The target was the chromosome segregation protein ParM from Xenorhabdus sp. KJ12.1.

Target sequence: MSEIKSKHRMSAIQRDILFSLFLLDKKMNSPVAVSDLRKILNKTRAVDLQISNFSVSCKTLKDRGYLLKYRDKITLRVAYRLTEKGMEEGEKEYVKRMNTIT

Starting nanobody, numbered sequentially along its chain: QVQLVESGGGLVQAGDSLRLSCAASGRIDSDYVLGWFRQAPGKERERVASINASDGSTDYADSVKGRFTISRDNAKRTLYLQMNTLKPEDTAVYYCAAVDDNNNDYWGQGTQVTVSS

All structures and changes in binding described here were computed predictions, not measurements.

## Mutant 1: D105N

D105N was predicted to diminish binding relative to the starting nanobody, which remained the template. Asp105, in CDR3, had grazed the target's Arg77, whereas Asn105 made no consistent contact. The binder's Asn102 gained a backbone hydrogen bond to target Arg38, but this apparently did not make up for removing a negative charge near Arg77.

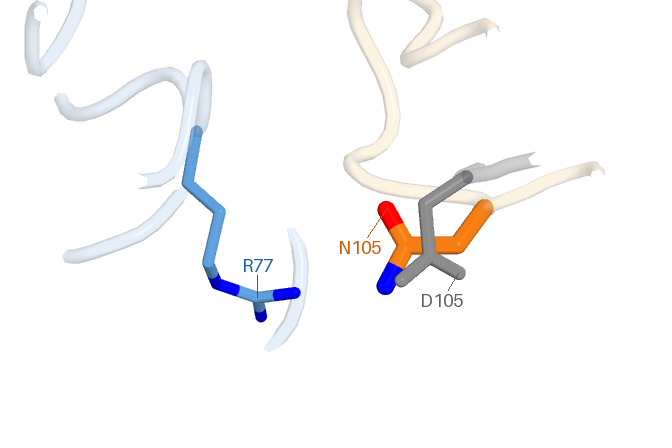
D105N beside target Arg77, with the old side chain in gray, the new one in orange and the target in blue. In every panel, a dashed line is a polar contact in that particular model; only those that persist from model to model count as bonds in the text.

## Mutant 2: D31E+V33I

The CDR1 changes D31E+V33I were also predicted to diminish binding. Asp31 had formed a salt bridge with target Lys69 and a backbone hydrogen bond to target Arg71; Glu31 kept the charge but only brushed Lys69. Ile33 rested against target Arg71 and Leu76, as valine had. The longer acid may have been poorly placed for pairing, although the extra bulk at position 33 could also have contributed.

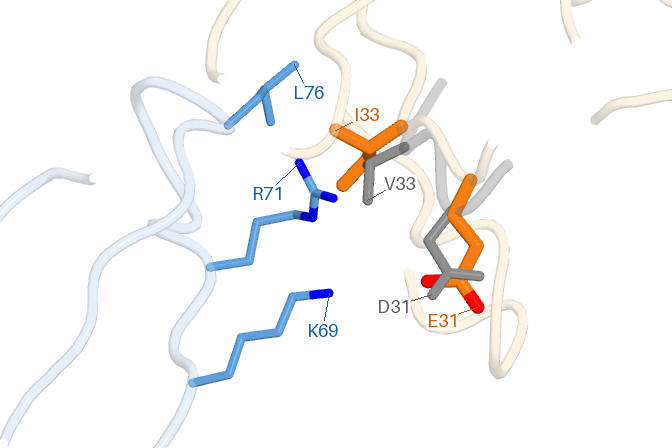
D31E+V33I with target Lys69, Arg71 and Leu76.

## Mutant 3: N102I

N102I, in CDR3, was predicted to boost binding, and this mutant became the template. Asn102 had lain against target Ile51 and hydrogen-bonded to target Ser55. Isoleucine gave up that bond and packed against both residues, while the binder's Asp31 lost its backbone bond to target Arg71. An improvement despite these losses suggested that this helical part of the target suited a nonpolar side chain better than an amide.

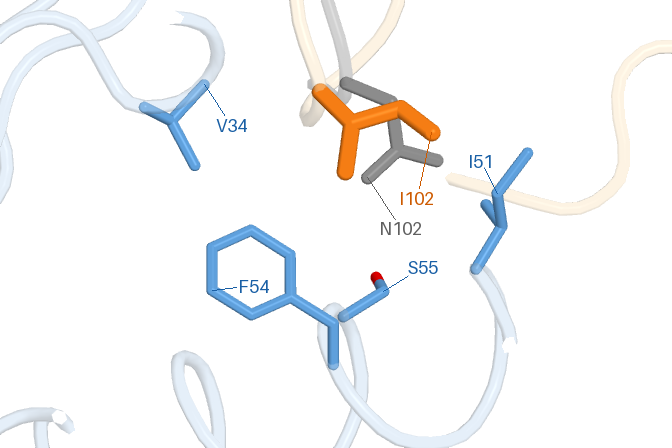
N102I among target Val34, Ile51, Phe54 and Ser55.

## Mutant 4: Y32F+V33A+D105Q

Together, Y32F+V33A+D105Q were predicted to boost binding, and all were carried forward. In CDR1, Phe32 stayed at the edge of target Arg71, and the smaller Ala33 preserved valine's contacts with target Arg71 and Leu76. Asp105, which in the template had formed a salt bridge with target Arg77, gave way to a glutamine that only skimmed it.

Elsewhere, the binder's Ile102 reached target Phe54 and its Asp31 recovered the backbone bond to Arg71, while its Val99 and Asn103 respectively lost packing and a backbone bond with Arg77. A smaller residue at position 33 may have let the loops settle differently, but no single change could be credited.

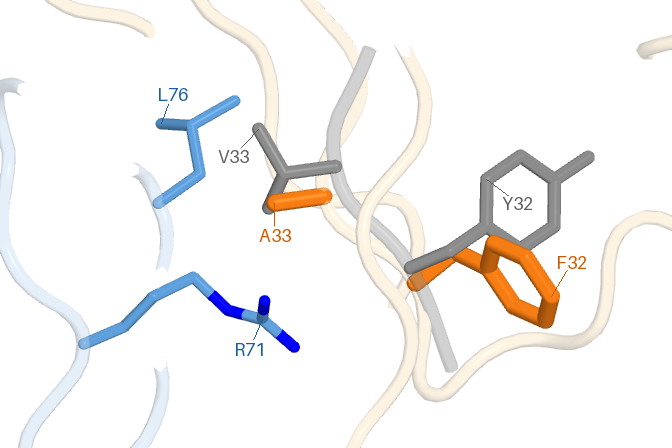
Y32F+V33A next to target Arg71 and Leu76.

## Mutant 5: L34I+I102M

A further boost in binding was predicted for L34I+I102M, which became the new template. Met102 retained isoleucine's contacts with target Ile51, Phe54 and Ser55 and extended to target Val34. The binder's own residue 34 remained marginal to target Leu76, and its Asp31 exchanged the backbone bond to target Arg71 for a salt bridge with target Lys69. The longer, flexible methionine plausibly fitted the hydrophobic patch more fully, though it was not tested alone.

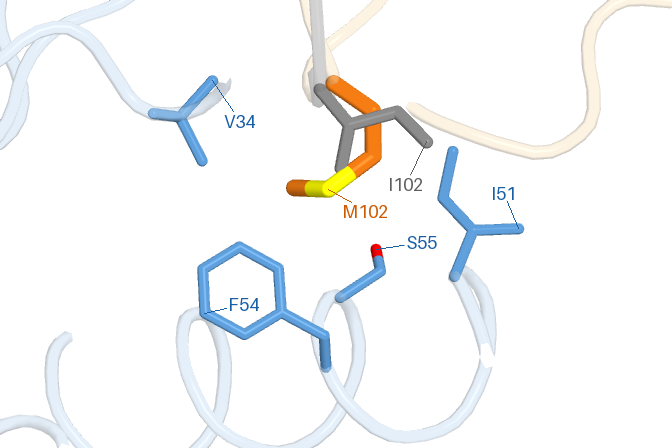
I102M with target Val34, Ile51, Phe54 and Ser55.

## Mutant 6: N52D+D59K+Q105R

N52D+D59K+Q105R was predicted to diminish binding greatly, so the template was retained. In its CDR2, Asp59 had leaned on target Lys73 and Asn52 had just reached target Arg71; its Gln105 lay at the fringe of target Arg77. The mutant could not be placed reliably on the target, leaving its contacts unknown. Repulsion was a reasonable suspicion, since Lys59 and Arg105 each brought a positive charge to a position facing a basic residue.

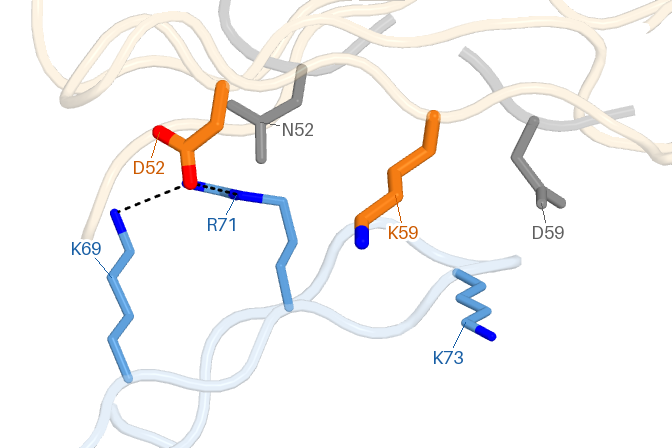
N52D+D59K near target Lys69, Arg71 and Lys73.

## Mutant 7: S50D+V99D

Predicted binding was sharply diminished by S50D+V99D. Both new aspartates still lay against target Leu76, and Asp99, in CDR3, kept the backbone bond to target Arg71 while adding a salt bridge to it. The binder's Asp31 also gained a backbone bond to Arg71, whereas its Asn103 lost contact with target Val34. The cost of stripping water from carboxylates beside a leucine probably outweighed the new ion pair.

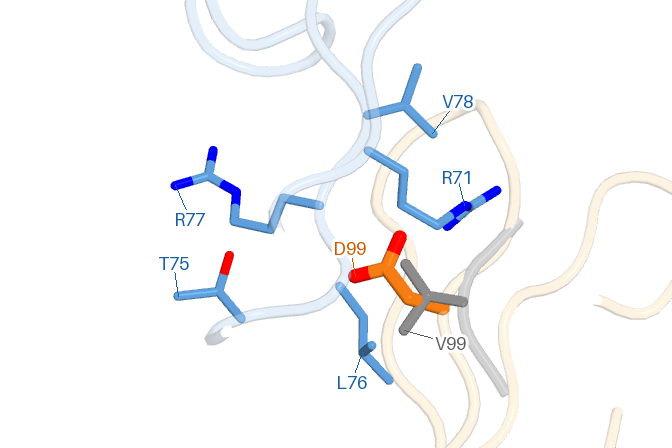
V99D with target Arg71 and the stretch from Thr75 to Val78.

## Mutant 8: G35T+S50L+D101Y

G35T+S50L+D101Y was predicted to diminish binding severely, and no dependable arrangement of the complex emerged. In the template, Ser50 had sat against target Leu76, Gly35 had lightly touched it, and Asp101 had formed salt bridges with target Lys69 and Arg71. Every change added bulk, and tyrosine also removed the charge needed for those bridges, so crowding, lost pairing or both could have been responsible.

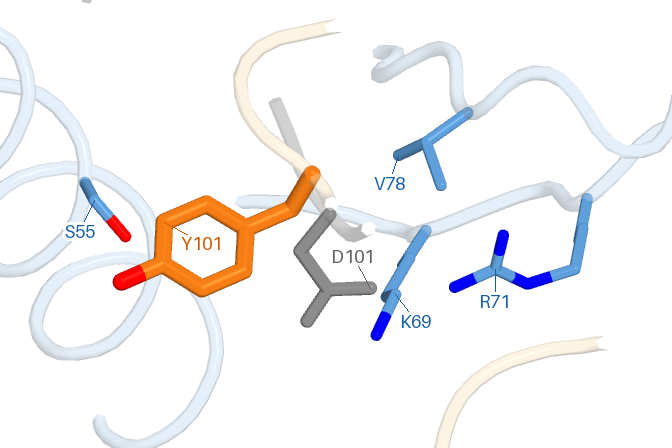
D101Y laid onto the template's pose, with target Ser55, Lys69, Arg71 and Val78.

## Mutant 9: D31S+F32D+V99F

For D31S+F32D+V99F, the prediction was diminished binding. Ser31 made a backbone bond to target Arg71 in place of aspartate's salt bridge with target Lys69. Asp32 hardly engaged Arg71, like the phenylalanine before it, so moving the acid along CDR1 produced no replacement bridge. Phe99 kept valine's contact with target Leu76 but lost its backbone bond to Arg71, perhaps because the ring displaced the main chain.

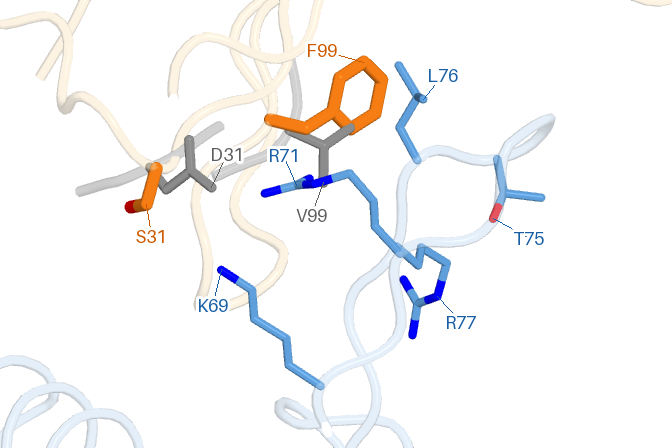
D31S+V99F beside target Lys69, Arg71, Leu76 and Arg77.

## Mutant 10: D59Y+V99M+D101E

D59Y+V99M+D101E was predicted to diminish binding greatly. Tyr59 lost the contact with target Lys73. Met99 lay against target Leu76 and Arg77 without the backbone bond to target Arg71, and Glu101 paired with target Lys69 but no longer with Arg71. Although the binder's Asp31 picked up a salt bridge and a backbone bond to Arg71, its Phe37 and Ser50 came away from Leu76, and its Arg47 from target Ile74. The larger side chains appeared to have shifted the nanobody off this target loop.

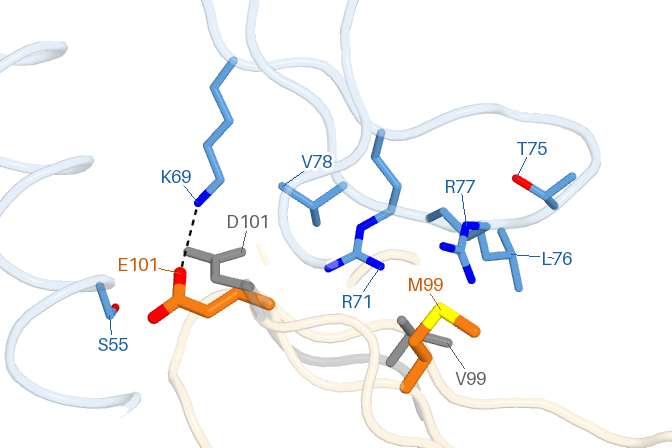
V99M+D101E with target Lys69, Arg71, Leu76 and Arg77.

## Mutant 11: D101S

On its own, D101S was predicted to diminish binding. Asp101 had bridged target Lys69 and Arg71, whereas serine made only glancing contacts with target Val34, Ser55, Arg71 and Val78. A new salt bridge from the binder's Asp31 to Arg71 did not make good the loss. This isolated change gave the clearest evidence that the basic target strand favored an acid at position 101.

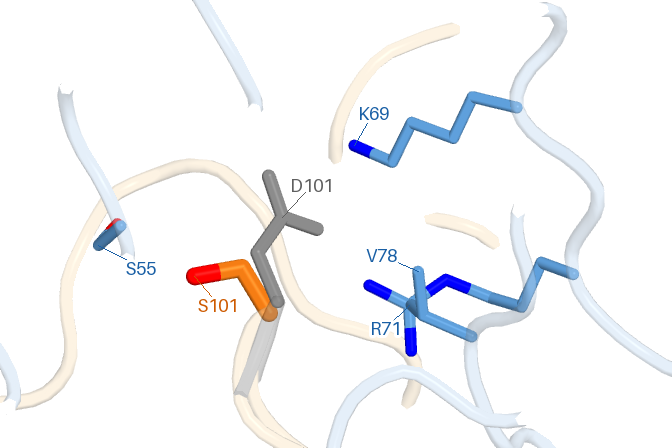
D101S near target Ser55, Lys69, Arg71 and Val78.

## Mutant 12: D31N+A33S

With D31N+A33S, computed binding was strongly diminished. Asn31 made a backbone bond to target Arg71 but lacked the salt bridge to target Lys69, while Ser33 kept alanine's contacts with target Arg71 and Leu76. Since the shapes changed little, the likely costs were the missing charge and a hydroxyl placed beside leucine, in unknown proportions.

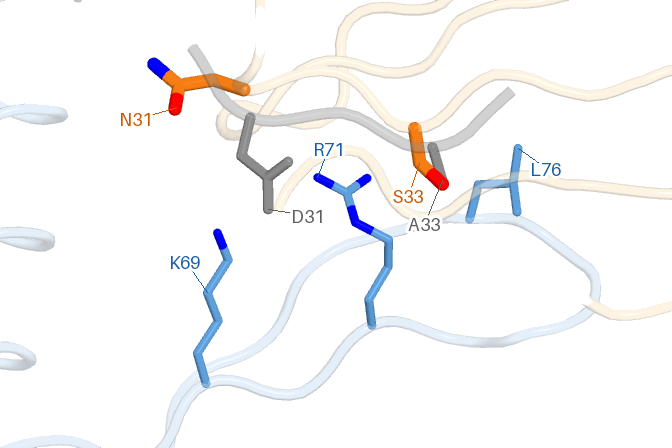
D31N+A33S with target Lys69, Arg71 and Leu76.

## Mutant 13: A33W+V99E

A33W+V99E was predicted to diminish binding severely and left the nanobody's placement uncertain. The template's Ala33 and Val99 had both contacted target Arg71 and Leu76. Tryptophan was probably too large for the space alanine occupied, and glutamate, like the earlier aspartate at position 99, put a charge where the target presented a leucine.

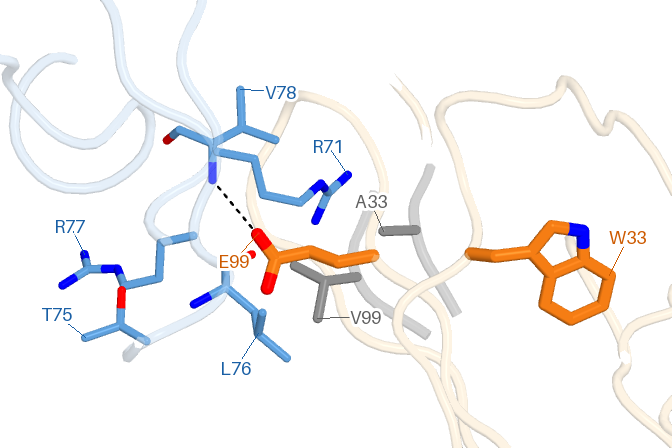
A33W+V99E beside target Arg71 and Thr75 through Val78.

## Mutant 14: I34L+G35A+N103R

Greatly diminished binding was predicted for I34L+G35A+N103R, which yielded no trustworthy model of the complex. Binder positions 34 and 35 had been peripheral to target Leu76. Asn103, by contrast, had nestled among target Val34, Arg77 and Val78, hydrogen-bonding to target Ser35 and the backbone of Val78. A long, cationic arginine seemed unlikely to reproduce that fit, although the methyl added at binder position 35 might also have interfered.

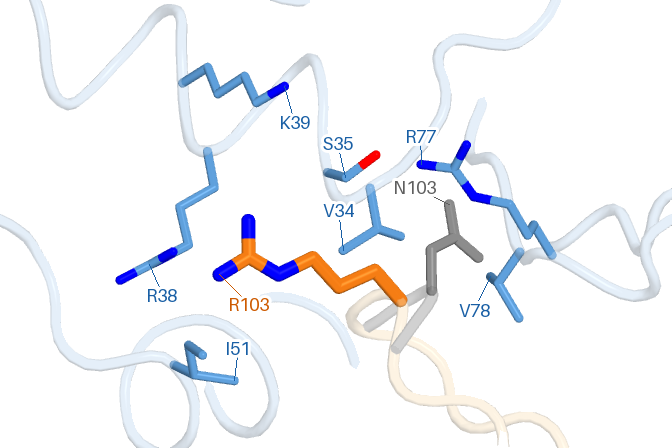
N103R among target Val34, Ser35, Arg38, Arg77 and Val78.

## Mutant 15: N52D+M102L+N103D

N52D+M102L+N103D was predicted to diminish binding sharply. Asp52 and Asp103 formed new salt bridges with target Arg71 and Arg77, respectively, but asparagine's packing and hydrogen bonds at position 103 disappeared. Leu102 retained only target Ser55, losing Val34, Ile51 and Phe54. Target Lys69 gained packing from the binder's Asp101 and lost its bridge to Asp31. New ion pairs were apparently a poor substitute for the close fit of CDR3.

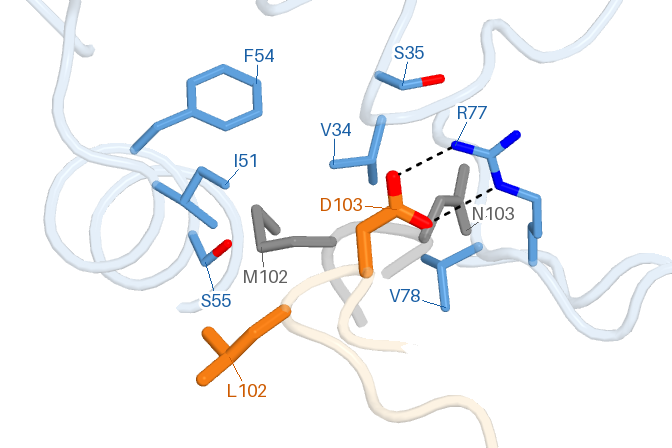
M102L+N103D with target Val34, Ser35, Ile51, Phe54, Ser55 and Arg77.

## Mutant 16: D31N+F32W+V99L

D31N+F32W+V99L greatly diminished the modelled binding. Asn31 again traded the salt bridge with target Lys69 for a backbone bond to target Arg71, and Trp32, despite its size, scarcely met that arginine. Leu99 contacted target Leu76 and Arg77 but lost the backbone bond to Arg71. Phenylalanine and methionine had lost it too, suggesting that larger hydrophobic residues at position 99 disturbed the main chain.

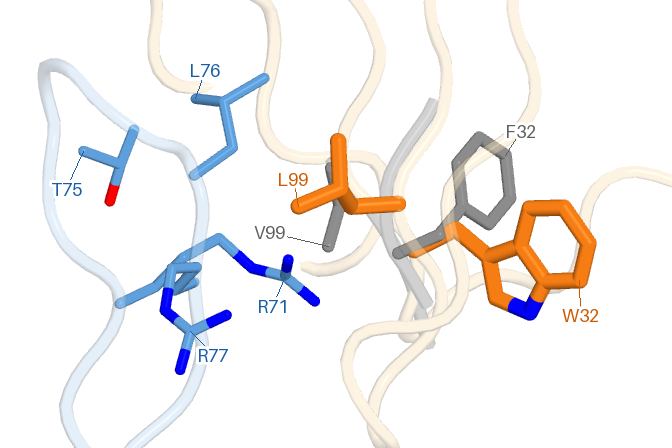
F32W+V99L near target Arg71, Thr75, Leu76 and Arg77.

## Mutant 17: G35R+M102F+N103M

G35R+M102F+N103M was predicted to diminish binding severely, with a complex too uncertain for contacts to be assigned. Met103 lacked the amide suited to bonding with target Ser35 and Val78, Phe102 offered the patch around target Ile51 a rigid ring, and Arg35 introduced bulk and charge near target Leu76. Any of these could have disrupted the fit.

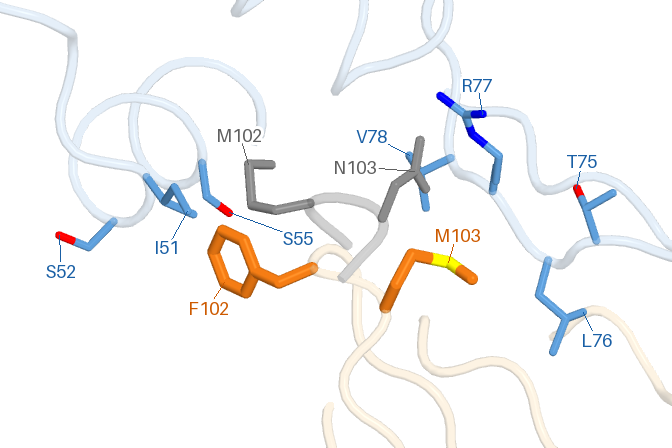
M102F+N103M beside target Ile51, Ser55, Arg77 and Val78.

## Mutant 18: D31W

The single change D31W was predicted to diminish binding greatly, and the template again stood. Tryptophan could not replace aspartate's salt bridge with target Lys69, and no well-defined binding mode was found. The result agreed with the other replacements of Asp31, although the effects of lost charge and added bulk could not be separated.

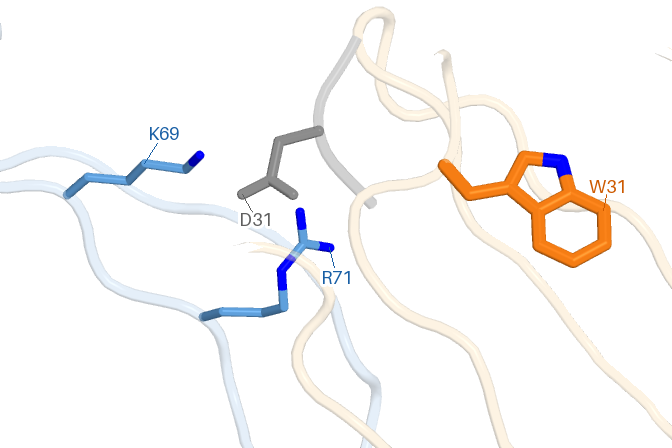
D31W laid onto the template's pose, with target Lys69 and Arg71.

## The resulting design

The best design overall was mutant 5, which carried Y32F+V33A+L34I+N102M+D105Q relative to the starting nanobody. Together these changes were predicted to boost binding greatly, and the interface was modelled with confidence.

Final sequence: QVQLVESGGGLVQAGDSLRLSCAASGRIDSDFAIGWFRQAPGKERERVASINASDGSTDYADSVKGRFTISRDNAKRTLYLQMNTLKPEDTAVYYCAAVDDMNNQYWGQGTQVTVSS

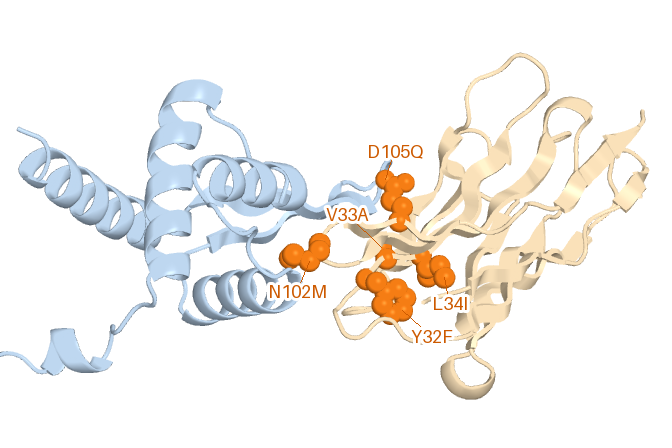
The final complex, with the target in pale blue, the binder in pale orange and side chains that differ from the start as orange spheres.

The predictions favored a binder that met the target's Lys69 and Arg71 with short acids, Asp31 pairing with the lysine and Asp101 with both. Around target Leu76, they favored compact, uncharged residues at binder positions 33, 50 and 99, supported by framework Phe37, with Val99 also supplying a backbone bond to Arg71. The binder's Arg47 and Asp59 covered Ile74 and Lys73 of the adjoining target loop. In CDR3, position 102 was best served by a flexible hydrophobic side chain, methionine, spanning target Val34, Ile51, Phe54 and Ser55, and position 103 by an asparagine bonding to target Ser35 and the Val78 backbone.

The predictions disfavored replacing Asp31 or Asp101. On the less direct evidence of combined changes, they also disfavored replacing Asn103, adding bulk or charge around target Leu76, and setting positive residues opposite target Lys73 and Arg77. Even on this basic surface, extra salt bridges did not raise predicted binding when they came at the expense of nonpolar packing or established hydrogen bonds.